# An antibody Fv against ribosome-binding factor A: a review of the interface

## The target and its site

The target was ribosome-binding factor A from Clostridia, a member of a family of bacterial proteins that help the small ribosomal subunit mature.

Target sequence: MSKYRRGRINDAVAEELGVALREVREPKVQDNFISITRAEVAPDLKYATVWFSCMGDTKEALAGLTKCTGMLRHHLAVTLNLRITPELHFVKDGSIEHGAHIAELLEKISKSETPAKQDGEGDNGHA

The binder was an antibody Fv, a heavy and a light variable domain.

Starting design, heavy then light: VH: EVQLVQSGAEVKKPGASVKVSCKASGYTFTRDSIHWVRQAPGQGLEWMGRISPSSGVTNYAQKFQGRVTMTRDTSISTAYMELSRLRSDDTAVYYCARYYADYWGQGTLVTVSS VL: QSVLTQPPSVSEAPRQRVTISCSGSSSNIGAGNVHWYQQLPGKAPKLLIYYNDERPAGVSDRFSGSKSGTSASLAISGLQSEDEADYYCAATDHSLYEFVFGGGTKLTVL

Here is the predicted structure of the unmutated complex.
Amino acid sequence: MSKYRRGRINDAVAEELGVALREVREPKVQDNFISITRAEVAPDLKYATVWFSCMGDTKEALAGLTKCTGMLRHHLAVTLNLRITPELHFVKDGSIEHGAHIAELLEKISKSETPAKQDGEGDNGHA
Amino acid sequence: EVQLVQSGAEVKKPGASVKVSCKASGYTFTRDSIHWVRQAPGQGLEWMGRISPSSGVTNYAQKFQGRVTMTRDTSISTAYMELSRLRSDDTAVYYCARYYADYWGQGTLVTVSS
Amino acid sequence: QSVLTQPPSVSEAPRQRVTISCSGSSSNIGAGNVHWYQQLPGKAPKLLIYYNDERPAGVSDRFSGSKSGTSASLAISGLQSEDEADYYCAATDHSLYEFVFGGGTKLTVL
């Protein structure tokens, strides 16, 4: 089993879960601005770790995704023609949330006459 | 059976703040998001933000970031929206709505006039 | 400007069929689900269609919704005078991190 082939199944799972999210009818998934960022599938296909970004309530997002695992696993089985469909474990991808915050701060600095000061809480850049 | 009952109409001067309440009944308050939507006279619907009642986590529309605060009191199943530094173009009917607006409050008219 | 684009008005004769369009992008309609609201004059909005094509209890089967790509459509068949209202589409936008409404469509039954 080559690492190239495992990388392709990881990307395929992440992509298809992203597609499946469009069909999810769970409020906790739809209210929380969820995107699938990456996946890592075990070599035996029994388990997959799935990272997601969330700009809403992470606890709600995780509960909603967990509630929908049956539908999401079914989608994977059908679209990827898997003999074994992995159990899904959802994990918040903190790197995207952190990067988005930093980008927001840099945008505020570039628009102001003076650099954004200490304690940027409540300093909402006027659009 | 599900009801969202809002506080009464208010008249405010520019620069003031307003806090609108939304009392929920007929369902488990902490299960579903509460959204706030406003409508200026003769205009369309404008989403302001949402709150998760269980955790208090909020998302605000960029237009209102820094002026709006959404809170809740789970002991009385009530959500609140406070809009500060009011100006005349904030005159609108303010609605609370449950989860993708399957139930709407009756609306609260806020008039901002000098 | 509304993130979702609707015609400002549509009109059609009684008992005919009308379609109201809602045009969005890959970050909203293309990434999620569309909901439709009816607002009668002087009333709060009322949910008409959710999750693209579902009707809540009490909504007539004369109302139907569909979605294709980045566009959605509300169809009303057997038009009645009480269908005169404003109609709004709505969706979650995953690039703005907001719930967004269309600008609304005023339906007149002639």

Residues are numbered sequentially along each chain, not by an antibody scheme. Structures and outcomes alike are computed: each verdict on binding comes from a model's own judgement of the interface it predicted, and nothing was measured.

The site has two characters. One side is basic and polar, running from the target's R22 through R25 to Q30. The other is acidic, with D31, D57 and E60, and between them lie the greasy F33 and M55. In the starting model, the light chain covered the first side: D53 and E54 formed salt bridges with R25, and T92, H94 and Y97 rested on F33. The heavy chain faced the acids, with R50 paired to E60 and S52 and S55 hydrogen-bonded to D57.

## Around F33 and R25

The first mutant combined heavy S54N, heavy V57H and light T92F. It is expected to be a much weaker binder than the starting design, which stayed the running best. Light T92, in CDR-L3, had touched F33 and hydrogen-bonded to the backbone of Q30. Phenylalanine has no polar side-chain group to replace that bond, which may have contributed. The model could not place this mutant confidently, so its new contacts cannot be read, nor the blame divided.

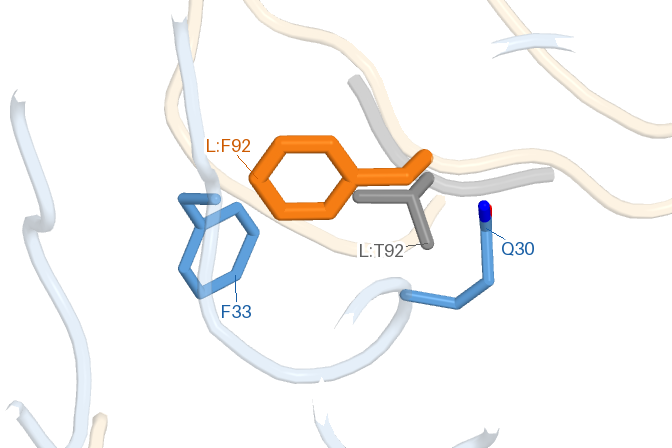
Light T92F near the target's Q30 and F33, with the old side chain gray, the new one orange and the target's residues blue. Dashes in these pictures mark polar contacts in a single prediction; a bond that most other predictions lack is treated as absent in the text.

Next came light G32Y, Y51H and E54Y together. This mutant is predicted to bind far more tightly or far more weakly depending on how R25 is served, and the verdict was far more weakly; the running best was unchanged. Y51 had lain against R25 and hydrogen-bonded to its backbone, while E54 held it by a salt bridge. Tyrosine at 54 gives up the negative charge facing that arginine, a likely cost, but the pose was too uncertain to show what replaced these contacts.

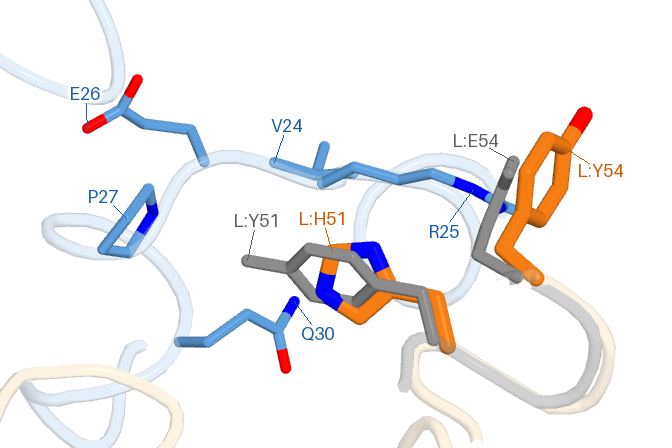
Light Y51H and E54Y beside the target's R25, with V24, E26, P27 and Q30 nearby.

Heavy Y99K, light D53G and light E98A were then tried as a set, and the set is predicted to be neutral, so it was not carried forward. In CDR-H3, K99 still rested on P27 as Y99 had. G53 lost its salt bridge with R25, and hydrogen bonds from heavy H35 to D31 and from the light Y51 backbone to R25 also went. Perhaps E54, still able to pair with R25, softened the loss of D53.

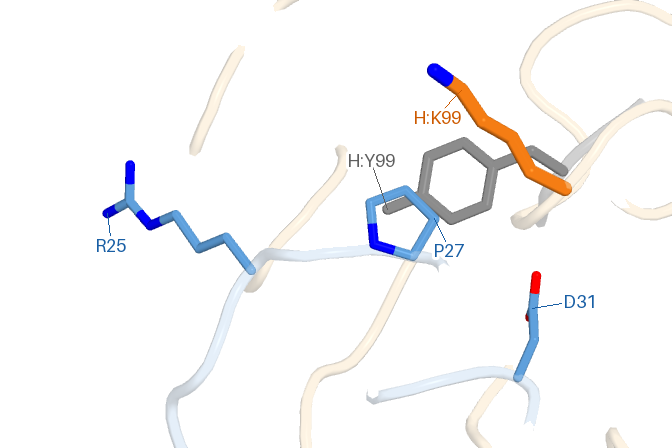
Heavy Y99K against the target's P27, with R25 and D31 nearby.

## The acidic patch and the R22 to V24 stretch

The mutant with heavy R50H, heavy Y100K and light Y51V is predicted to impair binding severely, and the running best stood. R50, in CDR-H2, had formed a salt bridge with E60 and a hydrogen bond to N32. Histidine carries much less positive charge at neutral pH, so a weaker pull on the acids is a plausible factor. Y100 had made no steady contact, whereas Y51 had several with R25. No trustworthy pose emerged to separate the three.

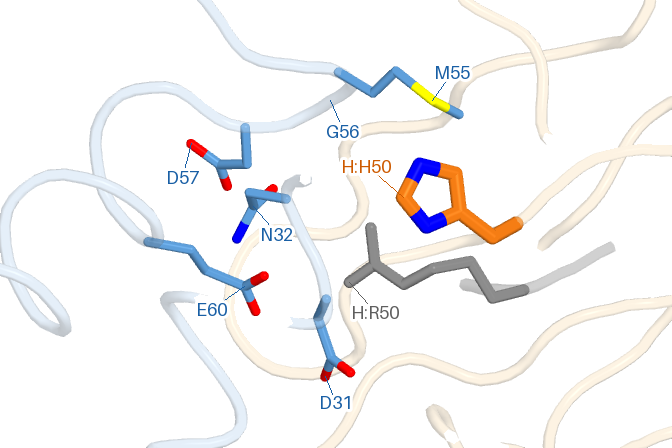
Heavy R50H facing the target's D31, N32, D57 and E60, with M55 and G56 nearby.

Heavy S54D, heavy S55Q and light N33E were changed together. Predicted binding is much weaker, and the running best did not move. S54 had only brushed E60, S55 had hydrogen-bonded to D57, and light N33, in CDR-L1, had bonded to the backbone of R22 and V24. Aspartate at 54 would set a negative charge near the acidic E60, which may have hurt. Again the model settled on no reliable arrangement.

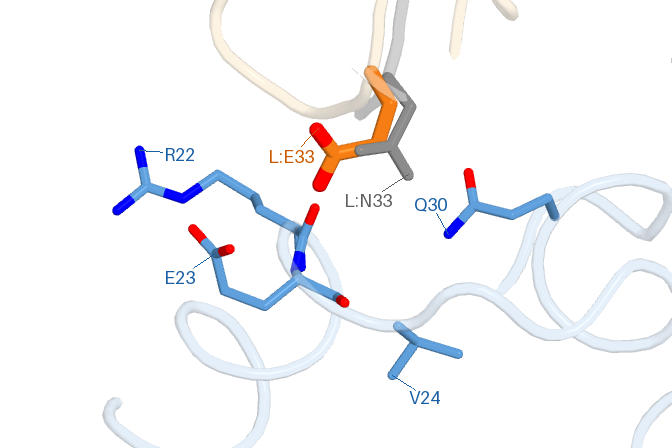
Light N33E near the target's R22, E23, V24 and Q30.

The following mutant joined light N33F, Y51H and T92N. It is expected to be a much stronger binder, and became the running best. F33 exchanged hydrogen bonds for broad contact with E23, V24, R25 and Q30. H51 kept its contact with R25 but lost the hydrogen bonds there, and N92 kept both of T92's contacts. The pose shifted: heavy Y100 now bonded to the backbone of R25, while heavy H35 lost D31 and heavy N59 lost F33. The large aromatic surface of F33 probably helped, though the trio was never split.

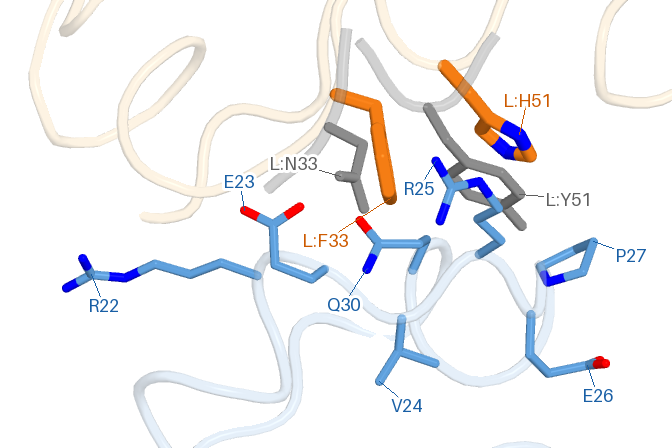
Light N33F and Y51H over the target's E23, V24, R25 and Q30, with R22, E26 and P27 nearby.

## The CDR-H3 tip, R25 and F33

Heavy Y100M, on its own, is predicted to be neutral, so the running best was kept. Y100 had hydrogen-bonded to the backbone of R25 and rested on P27; M100 held neither contact steadily. The pose moved again, and light N92 gained a hydrogen bond to D31, which may have offset the loss.

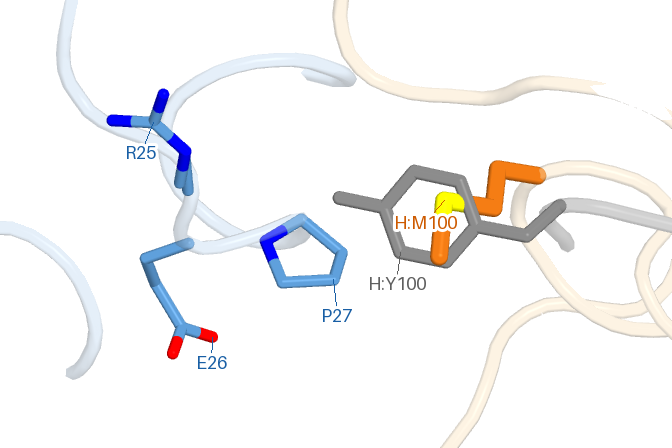
Heavy Y100M near the target's R25, E26 and P27.

Heavy S33N, light F33W and light E54Y formed the next mutant, which is predicted to bind far more weakly and was dropped. Heavy S33 had grazed D31 and E60, light F33 had its wide contact from E23 to Q30, and E54 had its salt bridge with R25. Losing that charge pair is a likely part of the problem. Whether tryptophan was also too large cannot be told without a dependable pose.

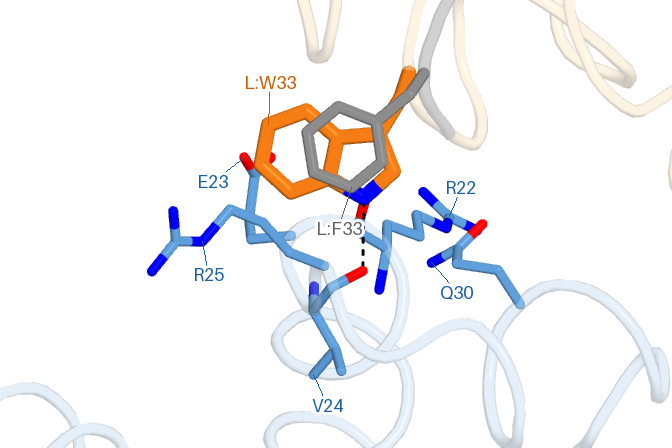
Light F33W near the target's R22, E23, V24, R25 and Q30.

Light E54P tested that CDR-L2 position alone. The change is predicted to be deleterious, plainly though not drastically, and the running best remained. Proline cannot form a salt bridge, and it only skimmed R25. The hydrogen bond from heavy Y100 to the R25 backbone vanished too. With no other change present, the loss can be laid to this position, most likely to the missing charge.

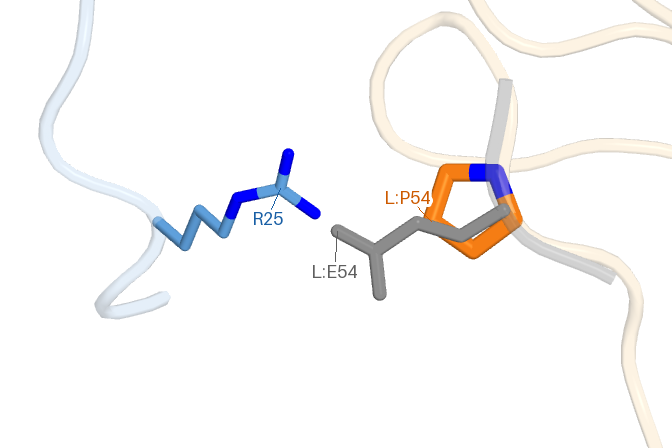
Light E54P beside the target's R25.

Light H94M, also a single change, is predicted to improve binding, and it was carried forward. Both side chains, in CDR-L3, lay against F33. Methionine is less polar than histidine and probably suits that greasy partner better. Heavy R50 also gained a salt bridge with D31, so the benefit may not be purely local.

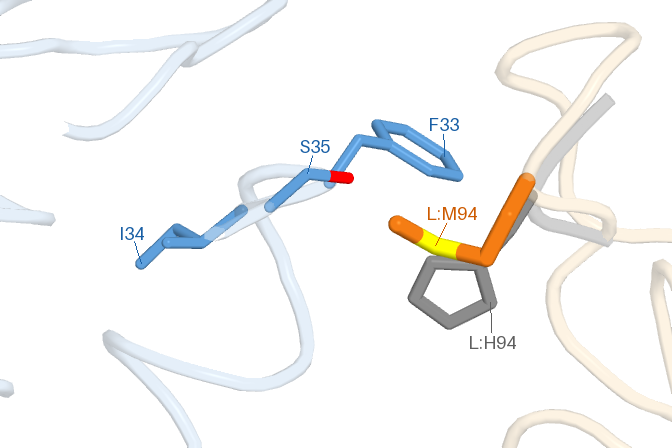
Light H94M against the target's F33, with I34 and S35 nearby.

## CDR-H2 against D57 and E60

Heavy S52P, heavy Y99F and light F33V came next, and this mutant is expected to be a much weaker binder; the running best held. P52 lost hydrogen bonds to D57 and E60, though it touched E60. F99 stayed on P27 but left D31. V33 merely grazed R22, E23 and Q30, where F33 had broad contact, and its smaller side chain probably explains that shrinkage. Heavy N59 also lost its bond to the M55 backbone. The damage cannot be shared out among the changes.

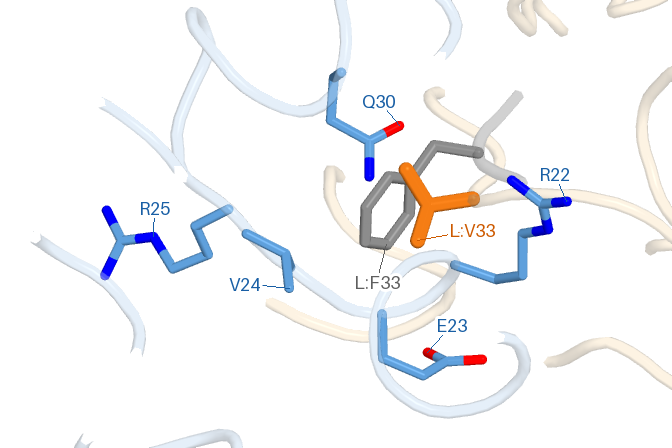
Light F33V near the target's R22, E23, V24, R25 and Q30.

With heavy R31E, R50K and S55H combined, predicted binding is stronger, and this mutant became the running best. R31 had only grazed K28, and E31 touched nothing steadily. K50 kept its salt bridge with D31 but gave up E60 and N32. H55 kept the hydrogen bond to D57 and added contact with D57 and K59. The larger side chain at 55 may have helped, but no single change can claim the gain.

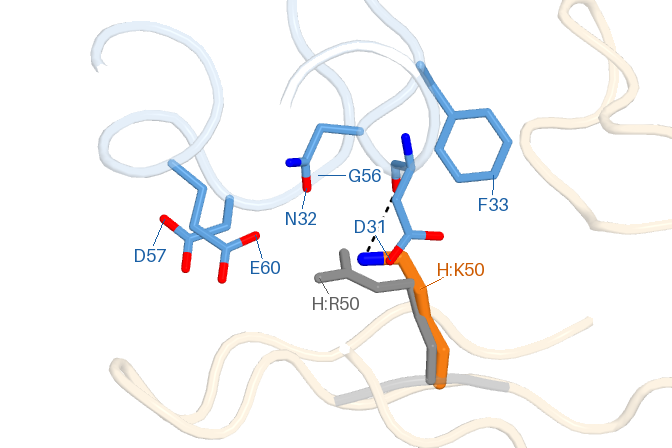
Heavy R50K near the target's D31, N32 and E60, with F33, G56 and D57 nearby.

Heavy H55G, heavy V57I and light N92Y were tested together. The mutant is predicted to impair binding badly, and the running best survived. Glycine has no side chain with which to keep H55's contacts to D57 and K59, a probable loss. V57 had also rested on D57, and N92 had served Q30 and F33. The model gave no firm pose for what followed.

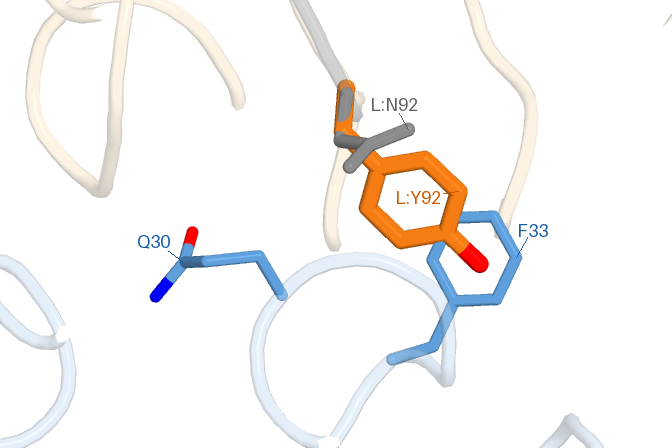
Light N92Y near the target's Q30 and F33.

## The light-chain flank and the F33 to M55 surface

Light P56A, alone, is predicted to be neutral and was not kept. Neither side chain at this CDR-L2 position touched the target steadily, which fits the result. Heavy S52 regained a hydrogen bond to E60, with no predicted benefit.

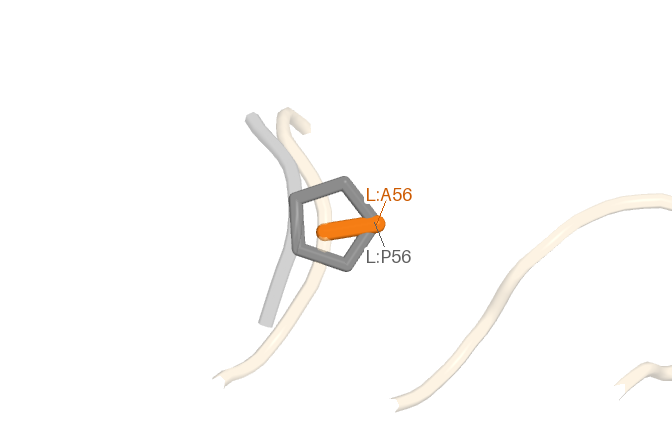
Light P56A, with no target residue close enough to be drawn.

The mutant with heavy N59S, light Y97D and light F99W is predicted to bind far more weakly, leaving the running best in place. N59 had bonded to the M55 backbone, Y97 had covered F33 and M55, and F99 had barely reached F33. Aspartate puts a charge where an aromatic ring met greasy residues, a likely penalty. The pose was unreliable, and the three effects remain entangled.

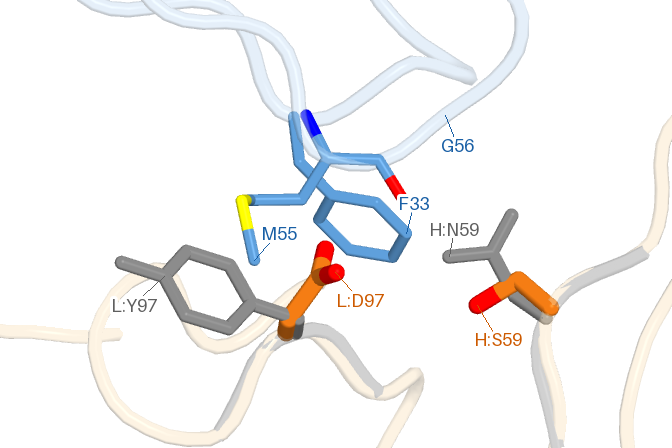
Light Y97D and heavy N59S near the target's F33, M55 and G56.

Light F99L, on its own, is predicted to be neutral, so it too was left out. F99 had only grazed F33, and L99 made no steady contact. So slight a contact probably had little to lose. Heavy S52 again picked up a hydrogen bond to E60 without visible gain.

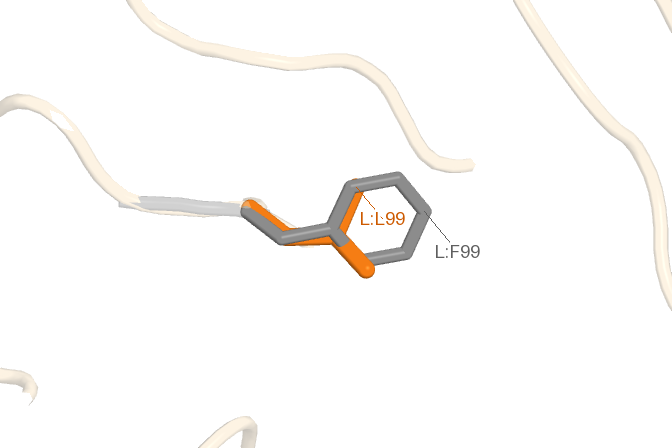
Light F99L, with no target residue close enough to be drawn.

The overall best was therefore the mutant that brought in heavy R31E, R50K and S55H on top of light N33F, Y51H, T92N and H94M. It is expected to be a much stronger binder than the starting design.

Final design, heavy then light: VH: EVQLVQSGAEVKKPGASVKVSCKASGYTFTEDSIHWVRQAPGQGLEWMGKISPSHGVTNYAQKFQGRVTMTRDTSISTAYMELSRLRSDDTAVYYCARYYADYWGQGTLVTVSS VL: QSVLTQPPSVSEAPRQRVTISCSGSSSNIGAGFVHWYQQLPGKAPKLLIYHNDERPAGVSDRFSGSKSGTSASLAISGLQSEDEADYYCAANDMSLYEFVFGGGTKLTVL

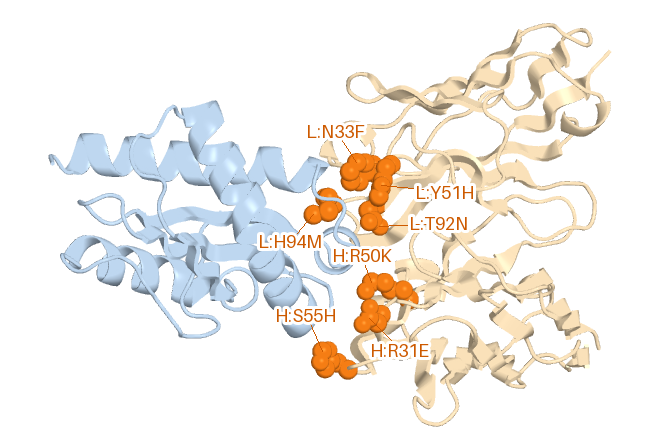
The whole final complex, target pale blue and binder pale orange, with the side chains that differ from the start as orange spheres.

## What this target wants from a binder

The predictions favor a light chain that is broad and aromatic at 33, where phenylalanine spans E23 to Q30; glutamate, tryptophan and valine all appeared in losing mutants, though never alone. They favor keeping an acid at light 54 for R25, the lesson best supported, since proline alone cost predicted binding. Around F33, methionine at light 94 is favored on its own evidence. A small polar residue at light 92 and tyrosine at 97 look sensible, but their replacements were tested only in company.

On the heavy chain, the predictions favor a positive charge at 50 facing D31, and a side chain at 55 that can reach D57, with histidine the best seen. Both rest on combined changes. Extra negative charge beside E60 is best avoided, as is removing several contacts at once. Heavy 100 and light 56 and 99 tolerated single changes, so they offer freedom more than gains.